# Substitutions in a minibinder against gp17

A loop tyrosine, offering both a ring to lean on and a hydroxyl to hydrogen bond with, marks this site on the Bacteroides tail completion protein gp17. Around it lie exposed strands and glutamate-bearing loops, faced mainly by helix 1 of an 86-residue binder.

Target: MSLLVGIHIKEALLKDKALVGEISDRVYPLVIPEGAPEYPFIVYGNAGISPTNTKDGSCEDNVSVSVVIVSKSYSSAIKIAHMVRYDLEGVTAKYNDFQVTDCLLSGSADEYMQEIDAFGITLNFNIKTIDF

Starting binder, the first lead: SAQRLRLRAPVLFIGRRAQTREAREKGESDDAIREEYRDMARSMSPEQAAAFLELARSVANGEYPVSEEGRQVARDMYEVFEEVYQ

Modelled complex:
């Protein structure tokens, strides 16, 4: 289940050509990338799945996902975060094995990461999915 | 939150790899790069450092399909973090 929502995250972000202009294909799941990364980049991961049965008998999963934008400049991080929100919030999609029926921004936070002298912006989403 | 903590070590690792590549492209010495790893280690809480060490160890031991460069960076960071936290 959680791996399937990552398909949506990557698809939705990488079809935005303005975003690709900023980060290329540097959208990484919670897996260490094979090649050498560059700034700016995005890392995403999920925290869990809360399945529910709807009143009409269908099973809907509520998936919590964090998307972290990392950049050397705060203005770059904010610009990219705005694009990410636009690309995900309220978007629905249908895939071979599942569909996304809702995506809500549930929170955000920004920080300066002293450990690597970079800015991070975290966007948290609640994503509703139905498996086929 | 726990979700934010879970993502932090990968974010820091990826960011440090990117910075190491940039430093090498600028011609910084291996000693200068290792000193940057020491500075990074000193900036972390014990909890952050433990999570980061576990990730670096996993990458160095081949648990991820990374390049030889990525494995060497992980090994170098692991060694430096051990020195700092002894």
């Amino acid at each position: 289940m959680s791996l399937l929502v990552g398909i949506h995250i990557k698809e939705a972000l990488l079809k935005d050509k303005a975003l690709v202009g900023e980060i290329s294909d540097r959208v990484y799941p919670l897996v260490i990338p094979e090649g050498a990364p560059e700034y700016p980049f995005i890392v995403y991961g999920n925290a869990g799945i809360s399945p529910t049965n709807t009143k009409d008998g269908s099973c809907e999963d509520n998936v919590s996902v964090s998307v972290v934008i990392v950049s050397k400049s705060y203005s770059s991080a904010i610009k990219i975060a705005h694009m990410v929100r636009y690309d995900l919030e309220g978007v629905t999609a249908k895939y071979n094995d599942f569909q996304v029926t809702d995506c809500l921004l549930s929170g955000s936070a920004d920080e300066y990461m002293q450990e690597i002298d970079a800015f991070g912006i975290t966007l948290n989403f609640n994503i509703k999915t139905i498996d086929f | 939150s726990a979700q934010r903590l879970r993502l932090r070590a990968p974010v820091l690792f990826i960011g440090r790899r990117a910075q190491t590549r940039e430093a090498r492209e600028k011609g910084e010495s291996d000693d200068a790069i290792r000193e940057e790893y020491r500075d990074m280690a000193r900036s972390m809480s014990p909890e952050q450092a433990a999570a980061f060490l576990e990730l670096a160890r996993s990458v160095a031991n081949g648990e991820y399909p990374v390049s030889e460069e990525g494995r060497q960076v992980a090994r170098d960071m692991y060694e430096v973090f051990e020195e700092v936290y002894q």

All structures and binding changes here are computed, not measured. Substitutions, always in the binder, come in threes, so no outcome can be assigned to just one.

## Step 1: R17N, R21T, E69V

R17N, R21T and E69V are expected to weaken the complex greatly. In helix 1, R17 hydrogen bonds to the backbone of target P33 and G35, whereas N17 only grazes that loop, probably for lack of reach. T21 keeps contact with target A36, and position 69 stays peripheral.

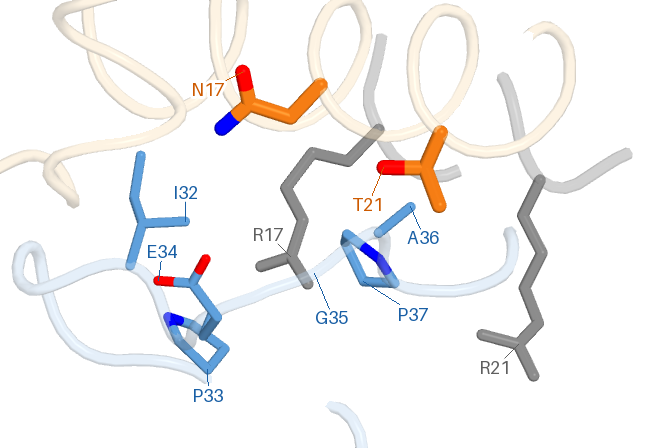
R17N and R21T beside target I32 to P37, with old side chains gray, new ones orange and target residues blue. Throughout, dashed lines are the polar contacts of just the one model drawn; the text counts only contacts that most of the models share.

## Step 2: L7A, E22L, S67T

Predicted outcome of L7A, E22L and S67T: a large loss of affinity. Alanine gives up leucine's contacts with target L30 and S66, and L22 cannot keep the salt bridge to target K72. The binder docks differently, with its loop residue 67 moving from target E34 to E115.

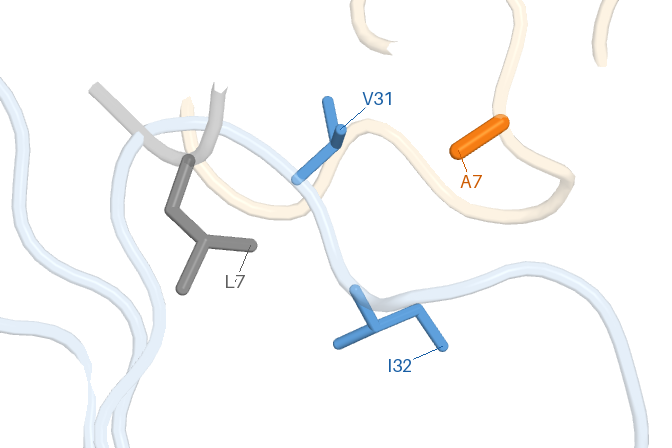
L7A near target V31 and I32, with the old binder laid onto the new pose.

## Step 3: L7N, S43R, V59Y

With L7N, S43R and V59Y introduced, predicted affinity falls. N7 still meets target L30 but loses S66, and nearby binder V11 loses target V68. Helix 2's R43 gains hydrogen bonds to target Q114, while helix 3's Y59 trades target I32 for P33. A polar amide may suit the strand face less than leucine.

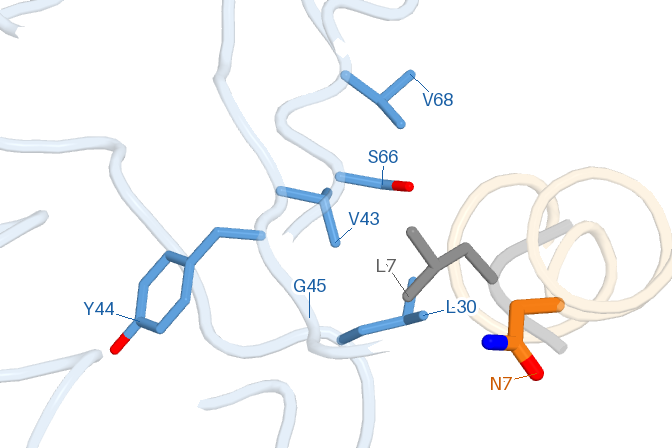
L7N among target L30, V43, S66 and V68.

## Step 4: L7E, V11S, L55F

Carrying L7E, V11S and L55F, the binder is predicted to bind far worse than the current lead. No reliable placement emerges. In the lead, V11 rests against target V43, V68 and M113, L7 against L30, and L55 against I32. Making both helix 1 positions polar plausibly removes a hydrophobic anchor.

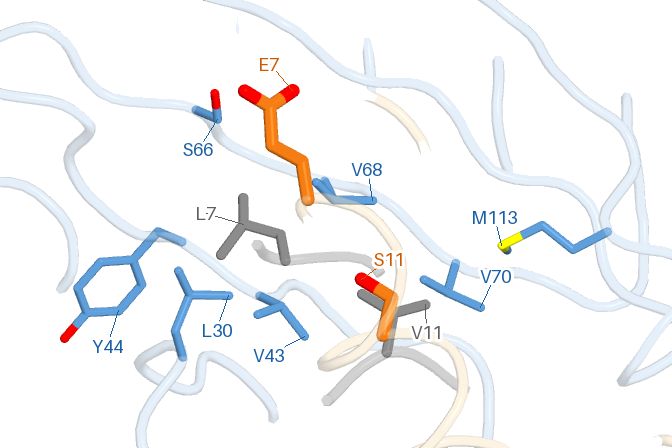
V11S and L7E with target L30, V43, V68 and M113.

## Step 5: R6Q, L12M, R16K

R6Q, L12M and R16K are expected to weaken the complex. Q6 exchanges arginine's contacts with target L30 and N46 for a hydrogen bond to S66. M12 adds target M113, and K16 preserves the bond to the E115 backbone. These modest changes explain little, though binder G15 also loses its hydrogen bond to target Y39.

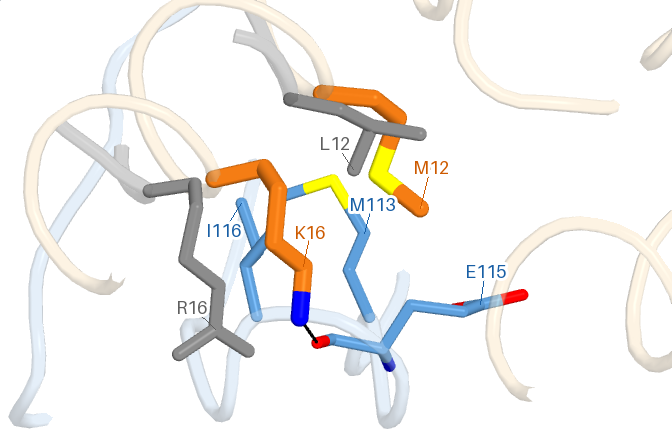
L12M and R16K beside target M113, E115 and I116.

## Step 6: R16Y, R21K, M44R

Predicted outcome of R16Y, R21K and M44R: a large drop in affinity. K21 and R44 form salt bridges with target E38 and E115, respectively. However, Y16 lacks arginine's bond to the E115 backbone, and binder Q19 loses target Y39. Added charge pairs apparently do not compensate.

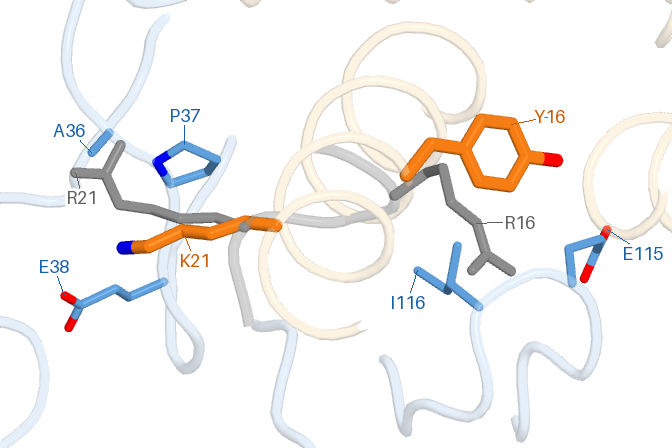
R21K and R16Y with target A36, E38, E115 and I116.

## Step 7: R6N, L7Y, R8K

With R6N, L7Y and R8K in place, computed affinity declines. R8 bridges target E111 and E115, but K8 holds only E111, perhaps because lysine lacks arginine's broad, forked tip. N6 loses the bond to target N46, and Y7 retains target L30 without S66.

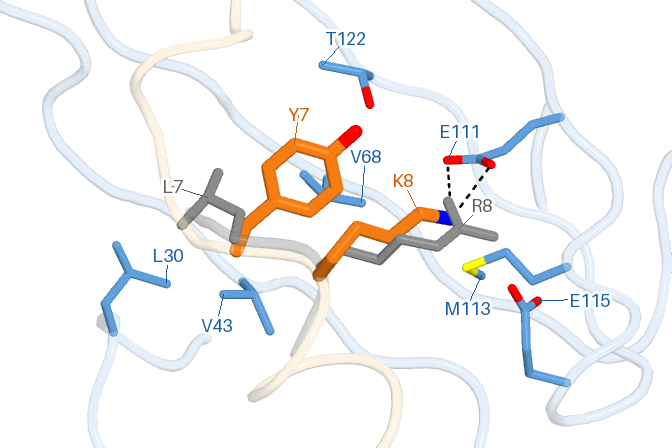
L7Y and R8K near target L30, V68, E111 and E115.

## Step 8: Q3K, I14E, P65T

Carrying Q3K, I14E and P65T, the binder is expected to bind far worse, and its placement is uncertain. The lead's Q3 hydrogen bonds to target G45 and S66, while P65 is peripheral. I14 nestles among target Y28, P33, P37 and F41, where burying a negative charge would probably be costly.

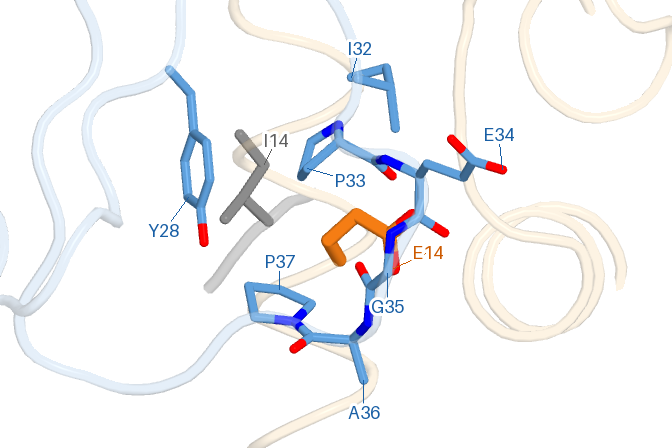
I14E near target Y28, P33 and P37, with the variant laid onto the earlier pose.

## Step 9: P10A, I14N, S43Q

P10A, I14N and S43Q are expected to strengthen the complex. N14 hydrogen bonds to the backbone of target L30 and I32 while still touching F41. Unlike glutamate, its neutral amide can donate to backbone carbonyls, which may explain the fit. A10 keeps target L30 and should favor the helix more than proline, while Q43 settles against target E115. All three carry forward into the new lead.

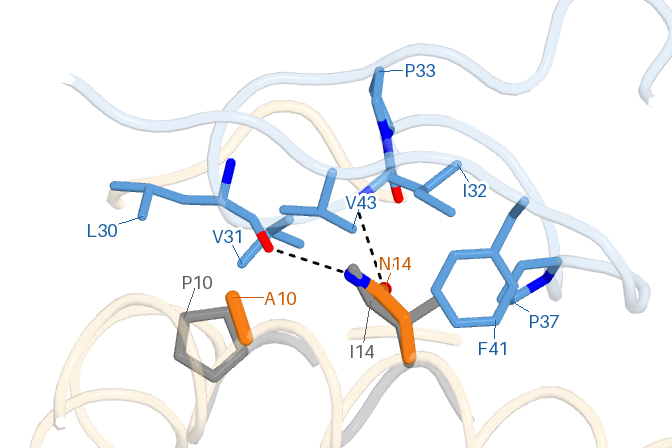
I14N and P10A with target L30, V31, I32 and F41.

## Step 10: Q19N, D31E, S67R

Predicted outcome of Q19N, D31E and S67R: a gain of affinity. The shorter N19 keeps the bond to the target I116 backbone and adds hydrogen bonds to Y39 and K72. R67 pairs backbones with target P33 and lies against E34, where serine only brushed G35. E31 makes no lasting contact. This variant becomes the current lead.

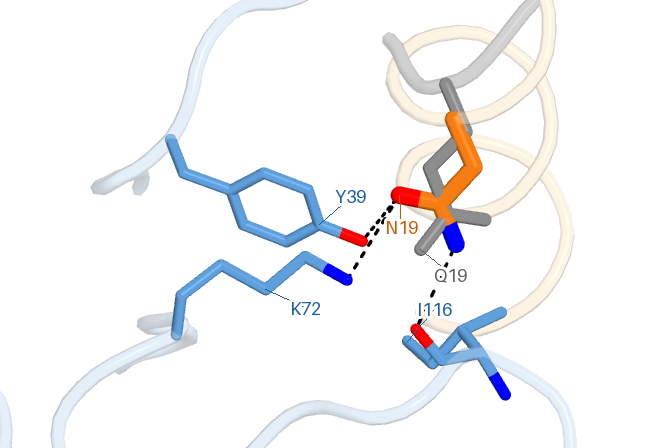
Q19N among target Y39, K72 and I116.

## Step 11: F13L, D39R, Q48L

With F13L, D39R and Q48L introduced, predicted affinity holds about steady. The smaller L13 loosens contact with target V31, R39 gains a bond to the target Q114 backbone, and L48 skims target E115. These changes may be minor or may cancel. The lead stays.

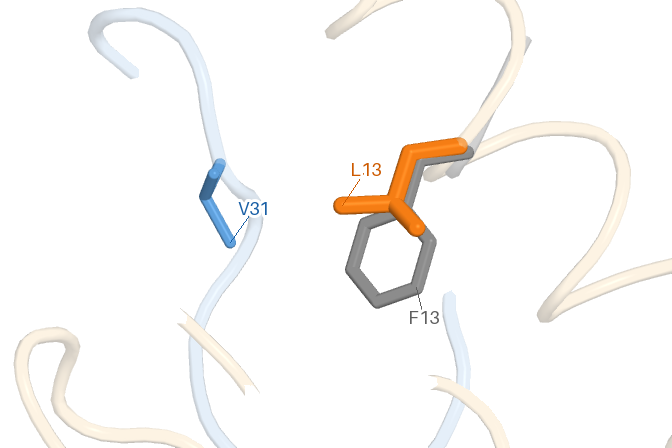
F13L beside target V31.

## Step 12: A10V, N19L, Y64V

Carrying A10V, N19L and Y64V, the binder is predicted to bind far worse than the current lead. L19 touches target I116, but its side chain cannot hydrogen bond to Y39 or K72. V64 loses target V31. Although V10 keeps target L30, binder N14 loses both bonds to the target backbone, so two polar networks disappear together.

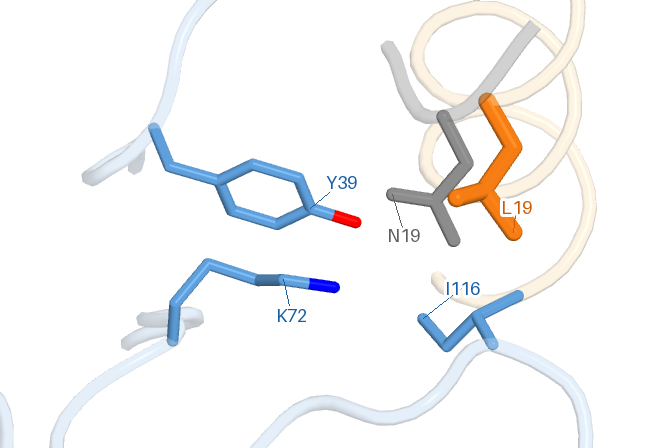
N19L with target Y39, K72 and I116.

## Step 13: R8I, L12S, R67Y

R8I, L12S and R67Y are expected to weaken the complex greatly. I8 forfeits the salt bridges to target E111 and E115, and small, polar S12 no longer covers target M113, E115 and I116. Y67 loses the backbone pairing with target P33. Losing both arginines probably matters on this acidic surface.

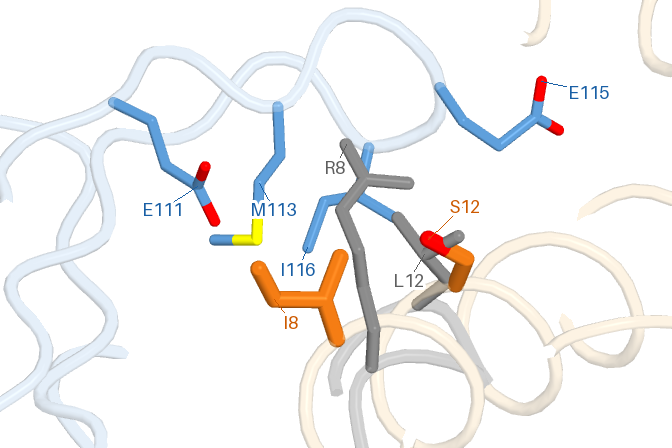
L12S and R8I near target E111, M113, E115 and I116.

## Step 14: F13A, R21Y, M40E

Predicted outcome of F13A, R21Y and M40E: a large loss of affinity. Y21 abandons arginine's backbone bond to target A36 and salt bridge to E38. E40 puts a like charge against target E115, which is probably unfavorable. The pose shifts, and A13 meets target I32 instead of V31.

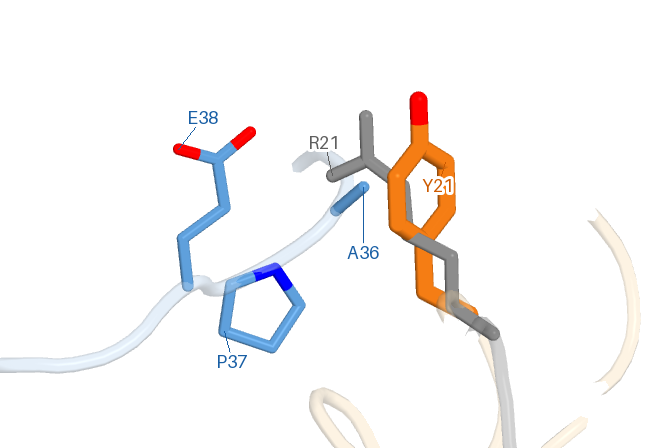
R21Y beside target A36, P37 and E38.

## Step 15: V11L, F13L, R17Q

With V11L, F13L and R17Q introduced, computed affinity barely moves. L11 stays on the hydrophobic patch, trading target V70 for V43. L13 leaves target V31, and Q17 touches target G35 but loses arginine's backbone bonds. Those bonds seem dispensable here, perhaps offset by binder R21's new salt bridge to target E34. The lead is unchanged.

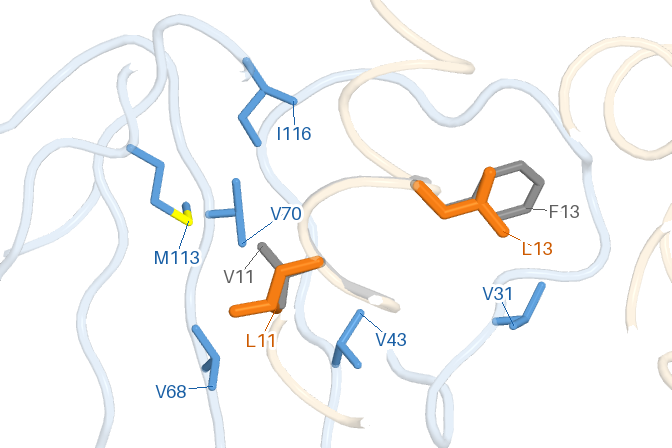
V11L and F13L with target V31, V43, V68, V70 and M113.

## Step 16: R8S, A10R, V66F

Carrying R8S, A10R and V66F, the binder is expected to bind far worse, with no dependable docking. Serine cannot replace R8's salt bridges to target E111 and E115. R10 and F66 might also crowd the target loop from L30 to E34.

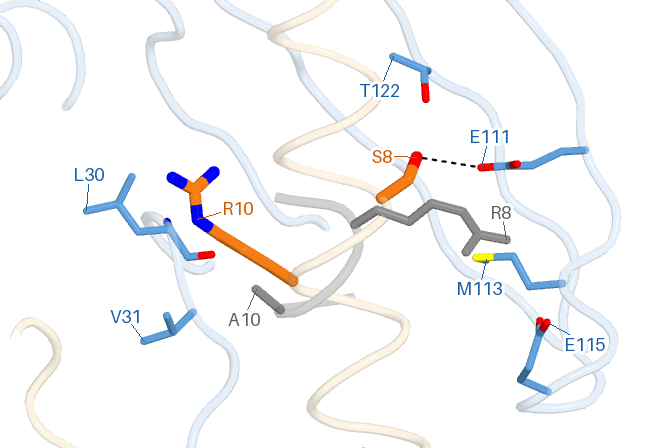
R8S and A10R near target L30, V31, E111 and E115.

## What gp17 wants from a binder

The best design is the step 10 lead, carrying P10A, I14N, Q19N, D31E, S43Q and S67R. It has a confidently modelled interface and is predicted to bind far better than the start.

Final binder: SAQRLRLRAAVLFNGRRANTREAREKGESDEAIREEYRDMARQMSPEQAAAFLELARSVANGEYPVREEGRQVARDMYEVFEEVYQ

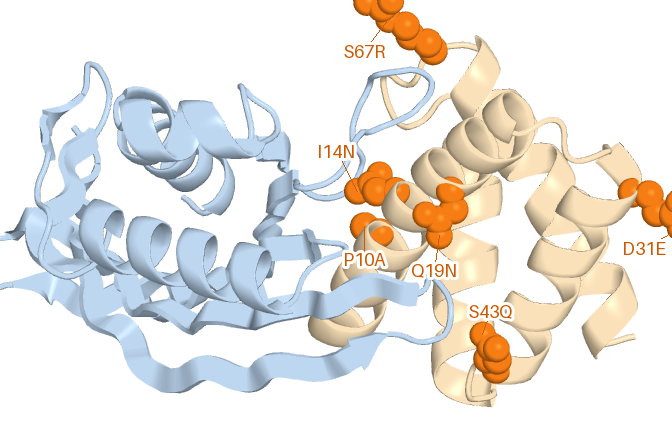
The final complex, with the target pale blue, the binder pale orange and substituted side chains as orange spheres.

As far as grouped substitutions can show, the predictions favor a helix 1 with aliphatic residues at 7, 11 and 12, covering target V68, V70, M113 and I116. They favor a small residue at 10 and neutral amides at 14 and 19, the first bonding to the target's L30 and I32 backbone and the second to Y39 and K72. Arginines suit position 8, between target E111 and E115, position 16, at the E115 backbone, and positions 21 and 67, along the target's acidic P33 to E38 loop. Leucine at 11 or 13 and glutamine at 17 appear tolerated.

The predictions argue against polar or tiny replacements for the aliphatic residues, acids at 14 or 40, leucine at 19, and giving up arginine at 8 or 21.